Swapping antibody residues against a biotin carrier domain

The surface this antibody covers is a patch of strands and loops, where a tyrosine, prolines and aliphatic side chains lie among polar groups and exposed backbone. It belongs to the biotinyl-binding domain of the biotin carboxyl carrier protein of acetyl-CoA carboxylase from Chlamydia muridarum.

Target sequence: GDFIVSPLVGTFYGAPSPESPAFVKPGDIVSEDTVVCIVEAMKVMNEVKAGMAGRVEEVLITNGDPVQFGSKLFRIV

Starting antibody Fv: VH: EVQLVQSGAEVKKPGESLKISCKGSGYNFTGFSIGWVRQMPGKGLEWMGMIVPANDDTYYSEKFKVQVTISADKSISTAYLQWSSLKASDTAMYYCARKKSQNGYGFAYWGQGTLVTVSS VL: DIVMTQTPLSLSVTPGQPASISCRSSQSLLNFFRIHLLHWYLQKPGQSPQLLIYEASKRASGVPDRFSGSGSGTDFTLKISRVEAEDVGVYYCMQSTYTSYTFGQGTKVEIK

Here is the predicted structure of the unmutated complex.
Amino acid sequence: GDFIVSPLVGTFYGAPSPESPAFVKPGDIVSEDTVVCIVEAMKVMNEVKAGMAGRVEEVLITNGDPVQFGSKLFRIV
Amino acid sequence: EVQLVQSGAEVKKPGESLKISCKGSGYNFTGFSIGWVRQMPGKGLEWMGMIVPANDDTYYSEKFKVQVTISADKSISTAYLQWSSLKASDTAMYYCARKKSQNGYGFAYWGQGTLVTVSS
Amino acid sequence: DIVMTQTPLSLSVTPGQPASISCRSSQSLLNFFRIHLLHWYLQKPGQSPQLLIYEASKRASGVPDRFSGSGSGTDFTLKISRVEAEDVGVYYCMQSTYTSYTFGQGTKVEIK
Repeated sequence: GDFIVSPLVGTFYGAPSPESPAFVKPGDIVSEDTVVCIVEAMKVMNEVKAGMAGRVEEVLITNGDPVQFGSKLFRIV
Repeated sequence: EVQLVQSGAEVKKPGESLKISCKGSGYNFTGFSIGWVRQMPGKGLEWMGMIVPANDDTYYSEKFKVQVTISADKSISTAYLQWSSLKASDTAMYYCARKKSQNGYGFAYWGQGTLVTVSS
Repeated sequence: DIVMTQTPLSLSVTPGQPASISCRSSQSLLNFFRIHLLHWYLQKPGQSPQLLIYEASKRASGVPDRFSGSGSGTDFTLKISRVEAEDVGVYYCMQSTYTSYTFGQGTKVEIK
């Protein structure tokens, strides 16, 4: 399968708020423009879009974990 | 129940290599980051770094970045901390720890510690 | 790195009396969700650290309500309303923001 990767260095958040459901979960269908997570960098929130179409097979990272350029976030099939 | 079980105490000489382990059980190992913490004799806790087992990303504090290697083998639910050449100043207790939950930020689960003694 | 400074470094307390430990960070510990990424641990003699308070003010499972955490931004406090013999050990604050995690120096709490 393919991977959605982080386009920048920061902190991963899988939902728009602690009370909200995750942007995506295993089984969800995404398109290129689907927002899949937020990466916070230097107090700036950056929406990350899937950039590809497919079905989310696995979430490879947890809220509050660091990411770097190219970190694998989601596996897509 | 969640458990982190570490490998046993080690007595080594300077210059020797070492790899200590932290085996997670009672949860989906790849779903949570594992951190490593050093405690030198009589001293406080120091964060060394962490690994995200699902994607193998590693992060190190600046102090430890070239001192140790953190890795994991998800097929056996085990994280590792490794030195290529030990120094006497590496004498310490080493703990592994896991986050409270996937949406929590504190480290609630701790291994029992691995005492490493490096003496000439 | 974010520097975490605890005061006092040592505390000798009569049983039943309150105790208060301060933790100051060199930068704000507030994240995107307005959660303070500040946690408190107790390490009892000969034991692994145990989580007491997470996210500045939330008690971990099984922690007695005599323990409370408060604070915001860069200034945080752990209070023990009535110190008991089992509370002896070293207390650490820890920050877990994106760049690097760090512990305070520790506060040793003893019974007089």

HC and LC mark the antibody's heavy and light chains, each numbered sequentially, and residues without a chain label are the target's. All structures and outcomes are computed, so each change in binding is a prediction rather than a measurement. Every mutant is made from, and compared with, the best design so far, called the parent.

What does HC p.Lys100Ala + LC p.Phe32Ile do? HC Lys100 has no lasting target contact, while LC Phe32 rests against Tyr13, Ile38 and Met45.

Result. The mutant is expected to be a stronger binder and becomes the parent. LC Ile32 keeps Tyr13 and Met45 and trades Ile38 for Glu40 and Lys43. A branched side chain may fit here better than a ring, though either swap could be responsible.

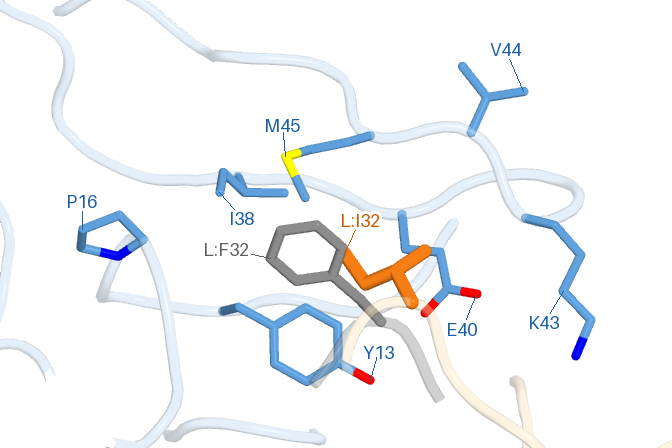
LC p.Phe32Ile, old side chain gray and new orange, with target residues including Tyr13, Glu40, Lys43 and Met45 in blue. These views use one predicted model apiece and draw its polar contacts as dashes; the discussion ignores those that don't recur across predictions.

How does HC p.Ala54Ser + HC p.Tyr105Phe compare? HC Ala54 lies against Leu60, and HC Tyr105 against Tyr13 and Gly64.

Result. Predicted binding is about the same, and the parent stays. HC Ser54 adds a hydrogen bond to the Leu60 backbone, but HC Asn55 loses its own, perhaps an even trade. HC Phe105 keeps the tyrosine's contacts, suggesting that the hydroxyl is dispensable.

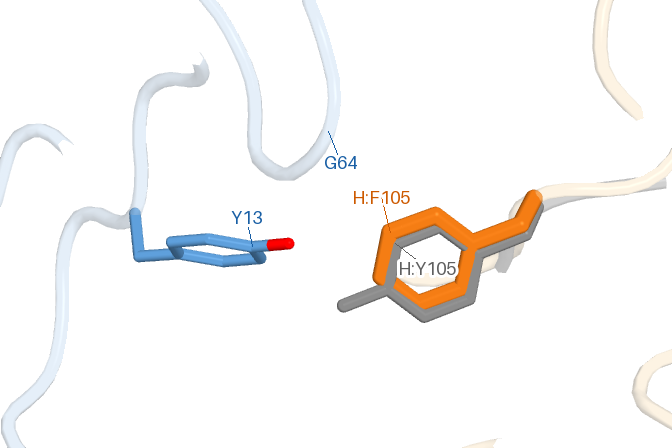
HC p.Tyr105Phe beside target Tyr13 and Gly64.

What follows from HC p.Gly31Phe + HC p.Asn55Gln? The HC Gly31 backbone hydrogen-bonds to Thr62, and HC Asn55 to the backbones of Leu60 and Lys72.

Result. A far weaker binder is expected, so both swaps are dropped. Those bonds survive, with added packing from HC Phe31 on Glu58 and Leu60 and from HC Gln55 on Ser71 and Lys72. Elsewhere, bonds to Gly64 and Lys43 disappear, so the extra bulk may shift how the antibody sits.

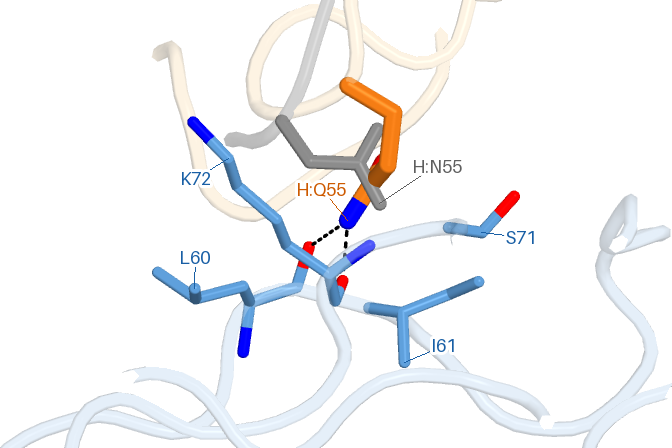
HC p.Asn55Gln with target Leu60, Ile61, Ser71 and Lys72.

What about HC p.Gln102Ile + LC p.Phe33Trp + LC p.Thr97Ile + LC p.Tyr98Gln? HC Gln102 grazes Asn63, and LC Phe33 covers Tyr13 and Pro16 to Pro18. LC Thr97 has no regular partner, while LC Tyr98 brushes Thr11, Met42 and Lys43.

Result. The mutant is expected to bind much like the parent, which is kept. LC Trp33 extends to Ala15 and Asn63 and hydrogen-bonds to the Ala15 and Pro16 backbones. HC Ile102 leans on Asn63, LC Ile97 skims Thr11 and Lys43, and LC Gln98 loses touch. Gains and losses may cancel.

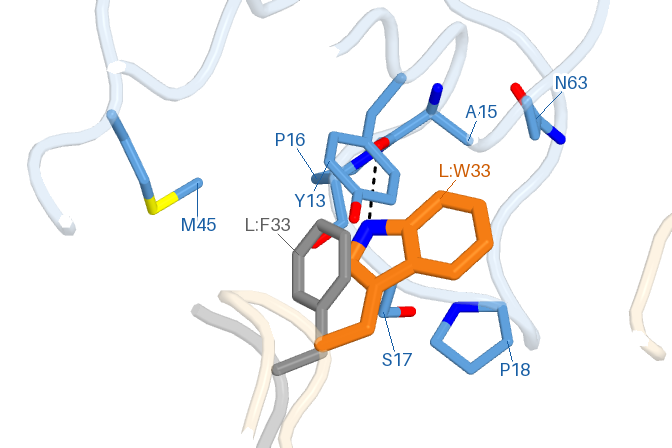
LC p.Phe33Trp with target Tyr13, Ala15 to Pro18, and Asn63.

How does HC p.Ala54Gly + LC p.Tyr101Arg fare? HC Ala54, in CDR-H2, rests on Leu60, while LC Tyr101, in CDR-L3, just reaches Gly64 and Pro66.

Result. This is expected to be a stronger binder, and both swaps carry forward. LC Arg101 hydrogen-bonds to the Gly64 backbone, HC Gly54 only grazes Leu60, and HC Thr30 gains a bond to Glu58. A long donor plausibly suits an exposed carbonyl, and glycine may let its loop settle, but their effects are not separated.

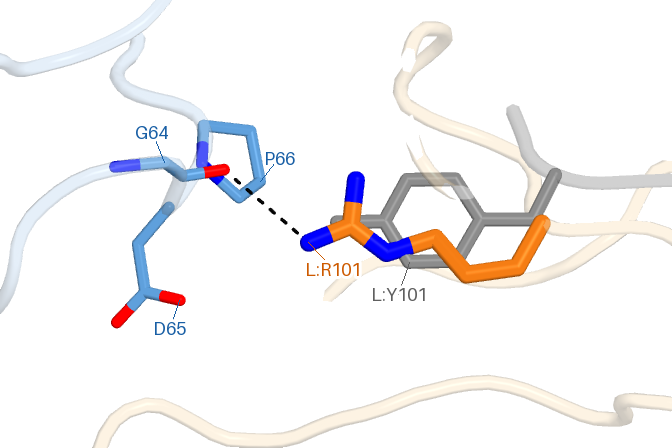
LC p.Tyr101Arg near target Gly64, Asp65 and Pro66.

What does LC p.Phe33Trp + LC p.His36Asn change? LC Phe33 now touches Tyr13, Pro16 to Pro18, and Met45, while LC His36 makes no consistent contact.

Result. Little change in binding is expected, and the parent stands. The indole again bonds to the Ala15 and Pro16 backbones, and LC Asn36 stays unengaged. Lost packing on Met45, Gly64 and Lys43 may offset the new bonds.

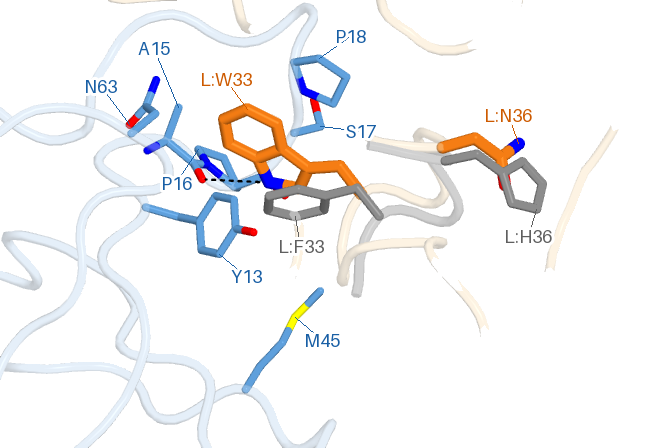
LC p.Phe33Trp + LC p.His36Asn with target Tyr13 and Ala15 to Pro18.

What happens with HC p.Val52Ile + LC p.Phe33Trp? HC Val52 sits against Ile61, and LC Phe33 has the contacts just described.

Result. An equally strong binder, roughly, is expected, so neither swap is kept. HC Ile52 reaches Asp65 as well as Ile61, and LC Trp33 bonds to the Ala15 backbone. The contacts do not explain why these additions bring no gain.

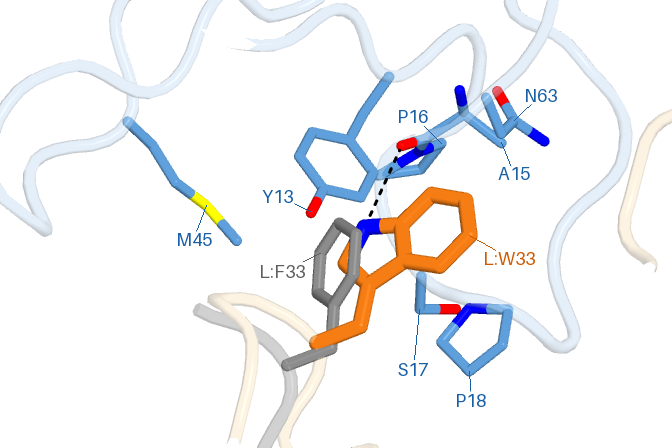
LC p.Phe33Trp among target Tyr13, Ala15, Pro18 and Met45.

How does HC p.Met50His + HC p.Gly54Ile + LC p.Tyr98Glu + LC p.Thr99Val turn out? HC Met50 and LC Thr99 both press on Pro66. HC Gly54 lightly touches Leu60, as LC Tyr98 does Lys43.

Result. The mutant is expected to be a far weaker binder and is discarded. Its placement on the target is too uncertain for contacts to be read. Disturbed packing at Pro66 or crowding at Leu60 are possible causes.

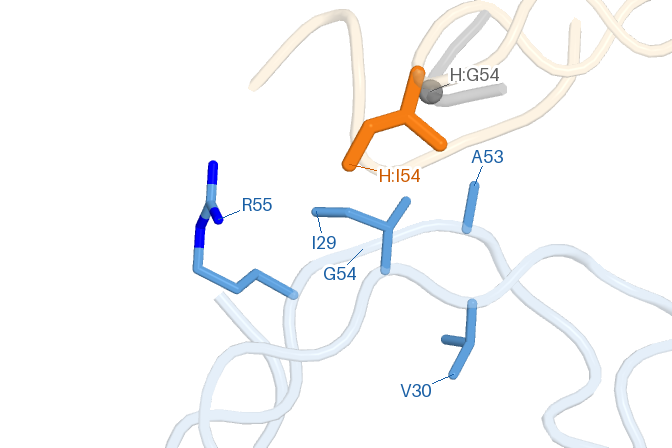
HC p.Gly54Ile, with the parent overlaid on the mutant's pose, near target Ile29, Val30 and Ala53 to Arg55.

What comes of HC p.Gln102Ile + HC p.Tyr105Phe? Within CDR-H3, HC Gln102 lies on Thr62 and HC Tyr105 on Asn63 and Gly64.

Result. Predicted binding hardly moves, and the parent remains. HC Ile102 only skims Thr62 and Asn63, while HC Phe105 adds Tyr13. HC Thr30 loses its bond to Glu58, which may help balance the gain.

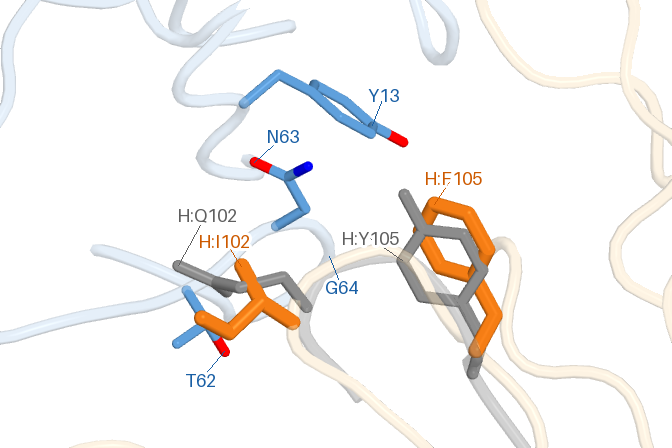
HC p.Gln102Ile + HC p.Tyr105Phe with target Tyr13 and Thr62 to Gly64.

And LC p.Phe33Trp + LC p.Thr97Val? LC Phe33 still covers Tyr13, Met45 and the Pro16 loop, and LC Thr97 has no settled contact.

Result. This one is expected to be a weaker binder and is set aside. LC Trp33 bonds to the loop backbone as before, LC Val97 finds no partner, and HC Tyr105 leaves Asn63 and Gly64. Since tryptophan is tolerated in other mutants, valine may act indirectly. Yet isoleucine at that position is tolerated in another combination, so the cause is uncertain.

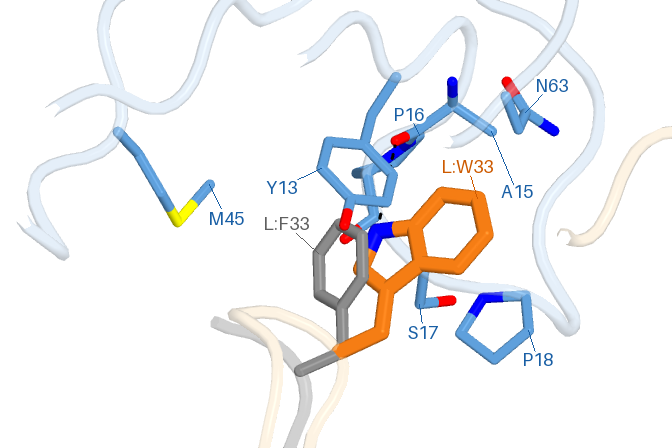
LC p.Phe33Trp beside target Tyr13, Ala15, Pro16 and Asn63.

What is the effect of HC p.Val52Ile + HC p.Gly104Ser + LC p.Phe33Trp + LC p.Ser100Pro? HC Val52 meets Ile61, and LC Phe33 meets Tyr13, Met45 and the Pro16 loop. Neither HC Gly104 nor LC Ser100 reliably touches the target.

Result. A slightly stronger binder is expected, and it becomes the parent. HC Ile52 again adds Asp65, and LC Trp33 bonds to the Ala15 backbone. That pair alone is neutral, so HC Ser104, LC Pro100 or both seem to tip the balance. Neither engages the target, which suggests an effect on loop shape.

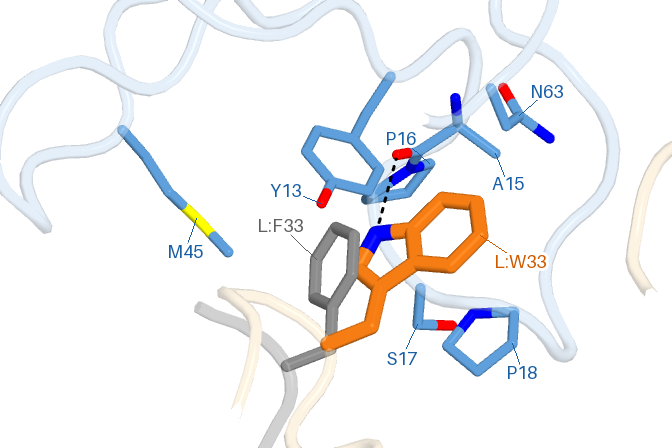
LC p.Phe33Trp alongside target Tyr13 and Ala15 to Pro18.

How does HC p.Tyr105Phe + LC p.Arg34Gly compare? HC Tyr105 now rests on Asn63, and LC Arg34 has no persistent contact.

Result. The mutant is expected to be a slightly stronger binder and takes over as parent. HC Phe105 covers Asn63 and Gly64, while LC Gly34 remains unengaged. HC Gln102 gains a hydrogen bond to Thr62, and HC Asn103 to the Pro18 backbone. Earlier mutants with HC Phe105 are neutral, so the glycine or the changed surroundings may contribute.

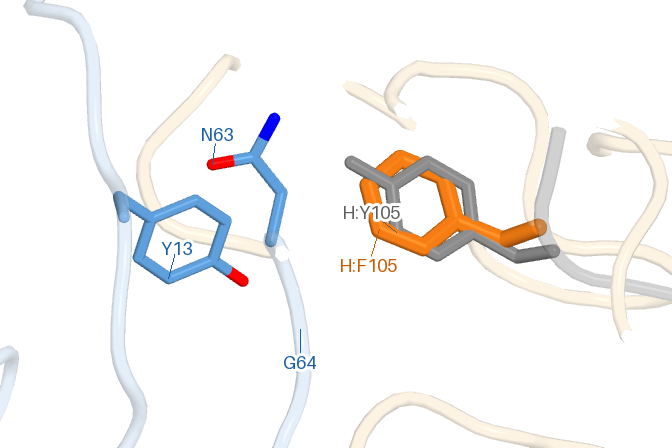
HC p.Tyr105Phe near target Tyr13, Asn63 and Gly64.

What does HC p.Gly54Phe + HC p.Lys99Ser do? HC Gly54 grazes Leu60. HC Lys99 lies along Thr62 and hydrogen-bonds to it and to the Asn63 backbone.

Result. It is expected to be a far weaker binder, and the parent stays. HC Phe54 contacts Phe3, Leu60, Lys72 and Arg75, but HC Ser99 scarcely reaches Thr62, and the bonds just gained by HC Gln102 and HC Asn103 vanish. New packing apparently cannot replace this polar network, and the ring may itself displace the antibody.

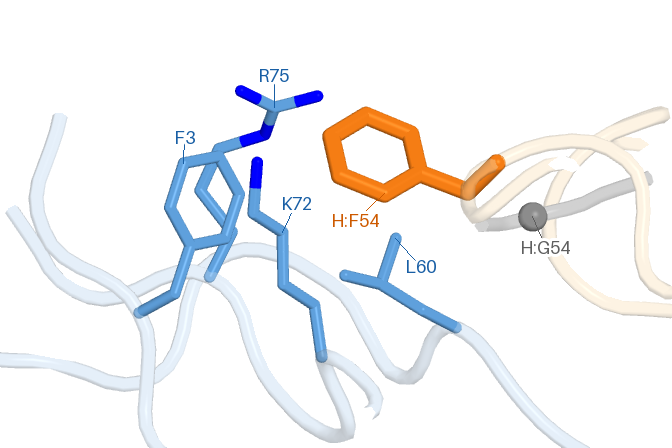
HC p.Gly54Phe with target Phe3, Leu60, Lys72 and Arg75.

What about HC p.Gly31Thr + HC p.Gln102Ile + HC p.Asn103Asp + LC p.His36Asn? HC Gly31 brushes Thr62, and LC His36 has no firm contact. HC Gln102 bonds to Thr62 and, through its own backbone, to Asn63. HC Asn103 bonds to Asn63 and the Pro18 backbone.

Result. Binding is expected to be about level, leaving the parent in place. HC Ile102 keeps only the backbone bond, HC Asp103 merely grazes Asn63, and the other swaps change little. Contacts gained by HC Tyr59 with Val67 and Gln68, and by HC Phe105 with Tyr13, may compensate.

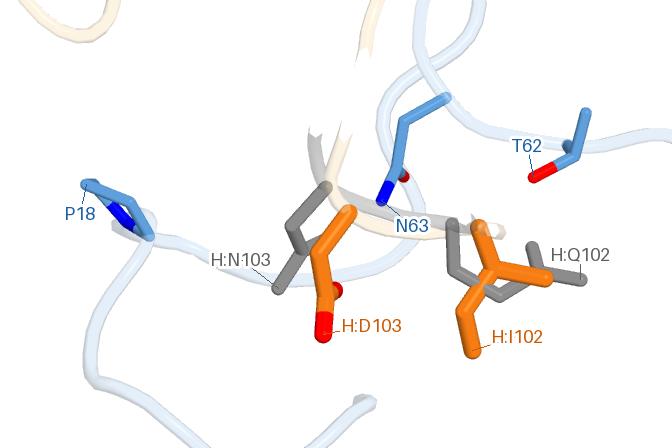
HC p.Gln102Ile + HC p.Asn103Asp with target Pro18, Thr62 and Asn63.

How does HC p.Asp56Ser + HC p.Gln102Leu fare? HC Asp56 lacks a stable partner, while HC Gln102 bonds to Thr62 and Asn63.

Result. No real change in binding is predicted, and the parent is retained. HC Ser56 stays unengaged, and HC Leu102 gives up Thr62 but keeps the backbone bond to Asn63. That bond needs no particular side chain, which may explain the position's tolerance.

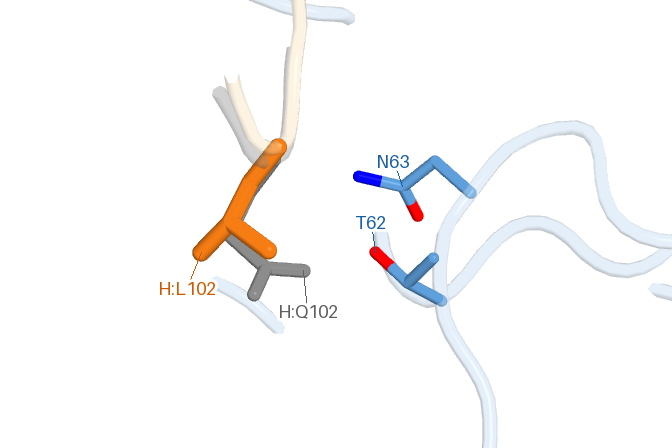
HC p.Gln102Leu beside target Thr62 and Asn63.

What follows from HC p.Ser33Thr + HC p.Gly54Trp? HC Ser33 hydrogen-bonds to Asp65, and HC Gly54 just touches Leu60.

Result. A far weaker binder is expected, and the swaps are dropped. HC Thr33 preserves the bond, and HC Trp54 spreads over Val59, Leu60 and Ile61. However, HC Thr30 loses Glu58, HC Ile52 loses Asp65, and HC Lys99 no longer lies along Thr62. Bulk at HC position 54 probably pushes neighbouring contacts out of place, though it is never tested alone.

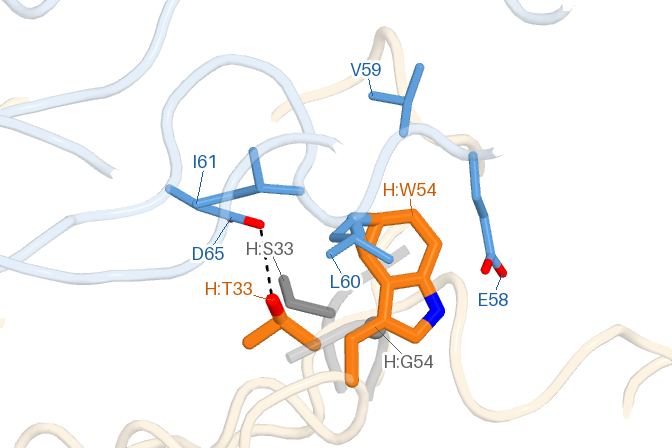
HC p.Ser33Thr + HC p.Gly54Trp with target Glu58 to Ile61 and Asp65.

The best design overall carries HC p.Val52Ile + HC p.Ala54Gly + HC p.Lys100Ala + HC p.Gly104Ser + HC p.Tyr105Phe + LC p.Phe32Ile + LC p.Phe33Trp + LC p.Arg34Gly + LC p.Ser100Pro + LC p.Tyr101Arg. It is expected to be a far stronger binder than the starting antibody, and its interface is modelled with confidence.

Final sequence: VH: EVQLVQSGAEVKKPGESLKISCKGSGYNFTGFSIGWVRQMPGKGLEWMGMIIPGNDDTYYSEKFKVQVTISADKSISTAYLQWSSLKASDTAMYYCARKASQNSFGFAYWGQGTLVTVSS VL: DIVMTQTPLSLSVTPGQPASISCRSSQSLLNIWGIHLLHWYLQKPGQSPQLLIYEASKRASGVPDRFSGSGSGTDFTLKISRVEAEDVGVYYCMQSTYTPRTFGQGTKVEIK

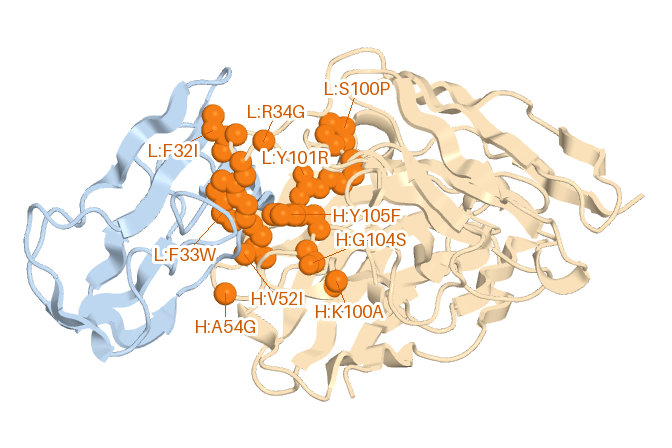
The whole final complex, target pale blue and antibody pale orange, with side chains that differ from the start as orange spheres.

Around the target's Tyr13, the predictions favor hydrophobic cover from CDR-L1: branched LC Ile32 toward Met45, and an aromatic ring at LC position 33 over the loop from Ala15 to Pro18. Along Thr62 to Asp65, they favor hydrogen-bond donors such as HC Ser33, HC Lys99 and LC Arg101, with a ring at HC position 105. The favored designs also keep HC Met50, HC Tyr59 and LC Thr99 around Pro66, an aliphatic residue at HC position 52 against Ile61, and short polar HC Asn55 and HC Asp57 beside Lys72 and Ser71.

HC position 102 accepts glutamine, isoleucine or leucine, but the predictions favor keeping HC position 54 small: every mutant with isoleucine, phenylalanine or tryptophan there is expected to be a far weaker binder. With less evidence, they also argue against shortening HC Lys99 or enlarging HC positions 31 and 55 together. On this surface, added packing appears to be a poor trade when it disturbs the hydrogen bonds already in place.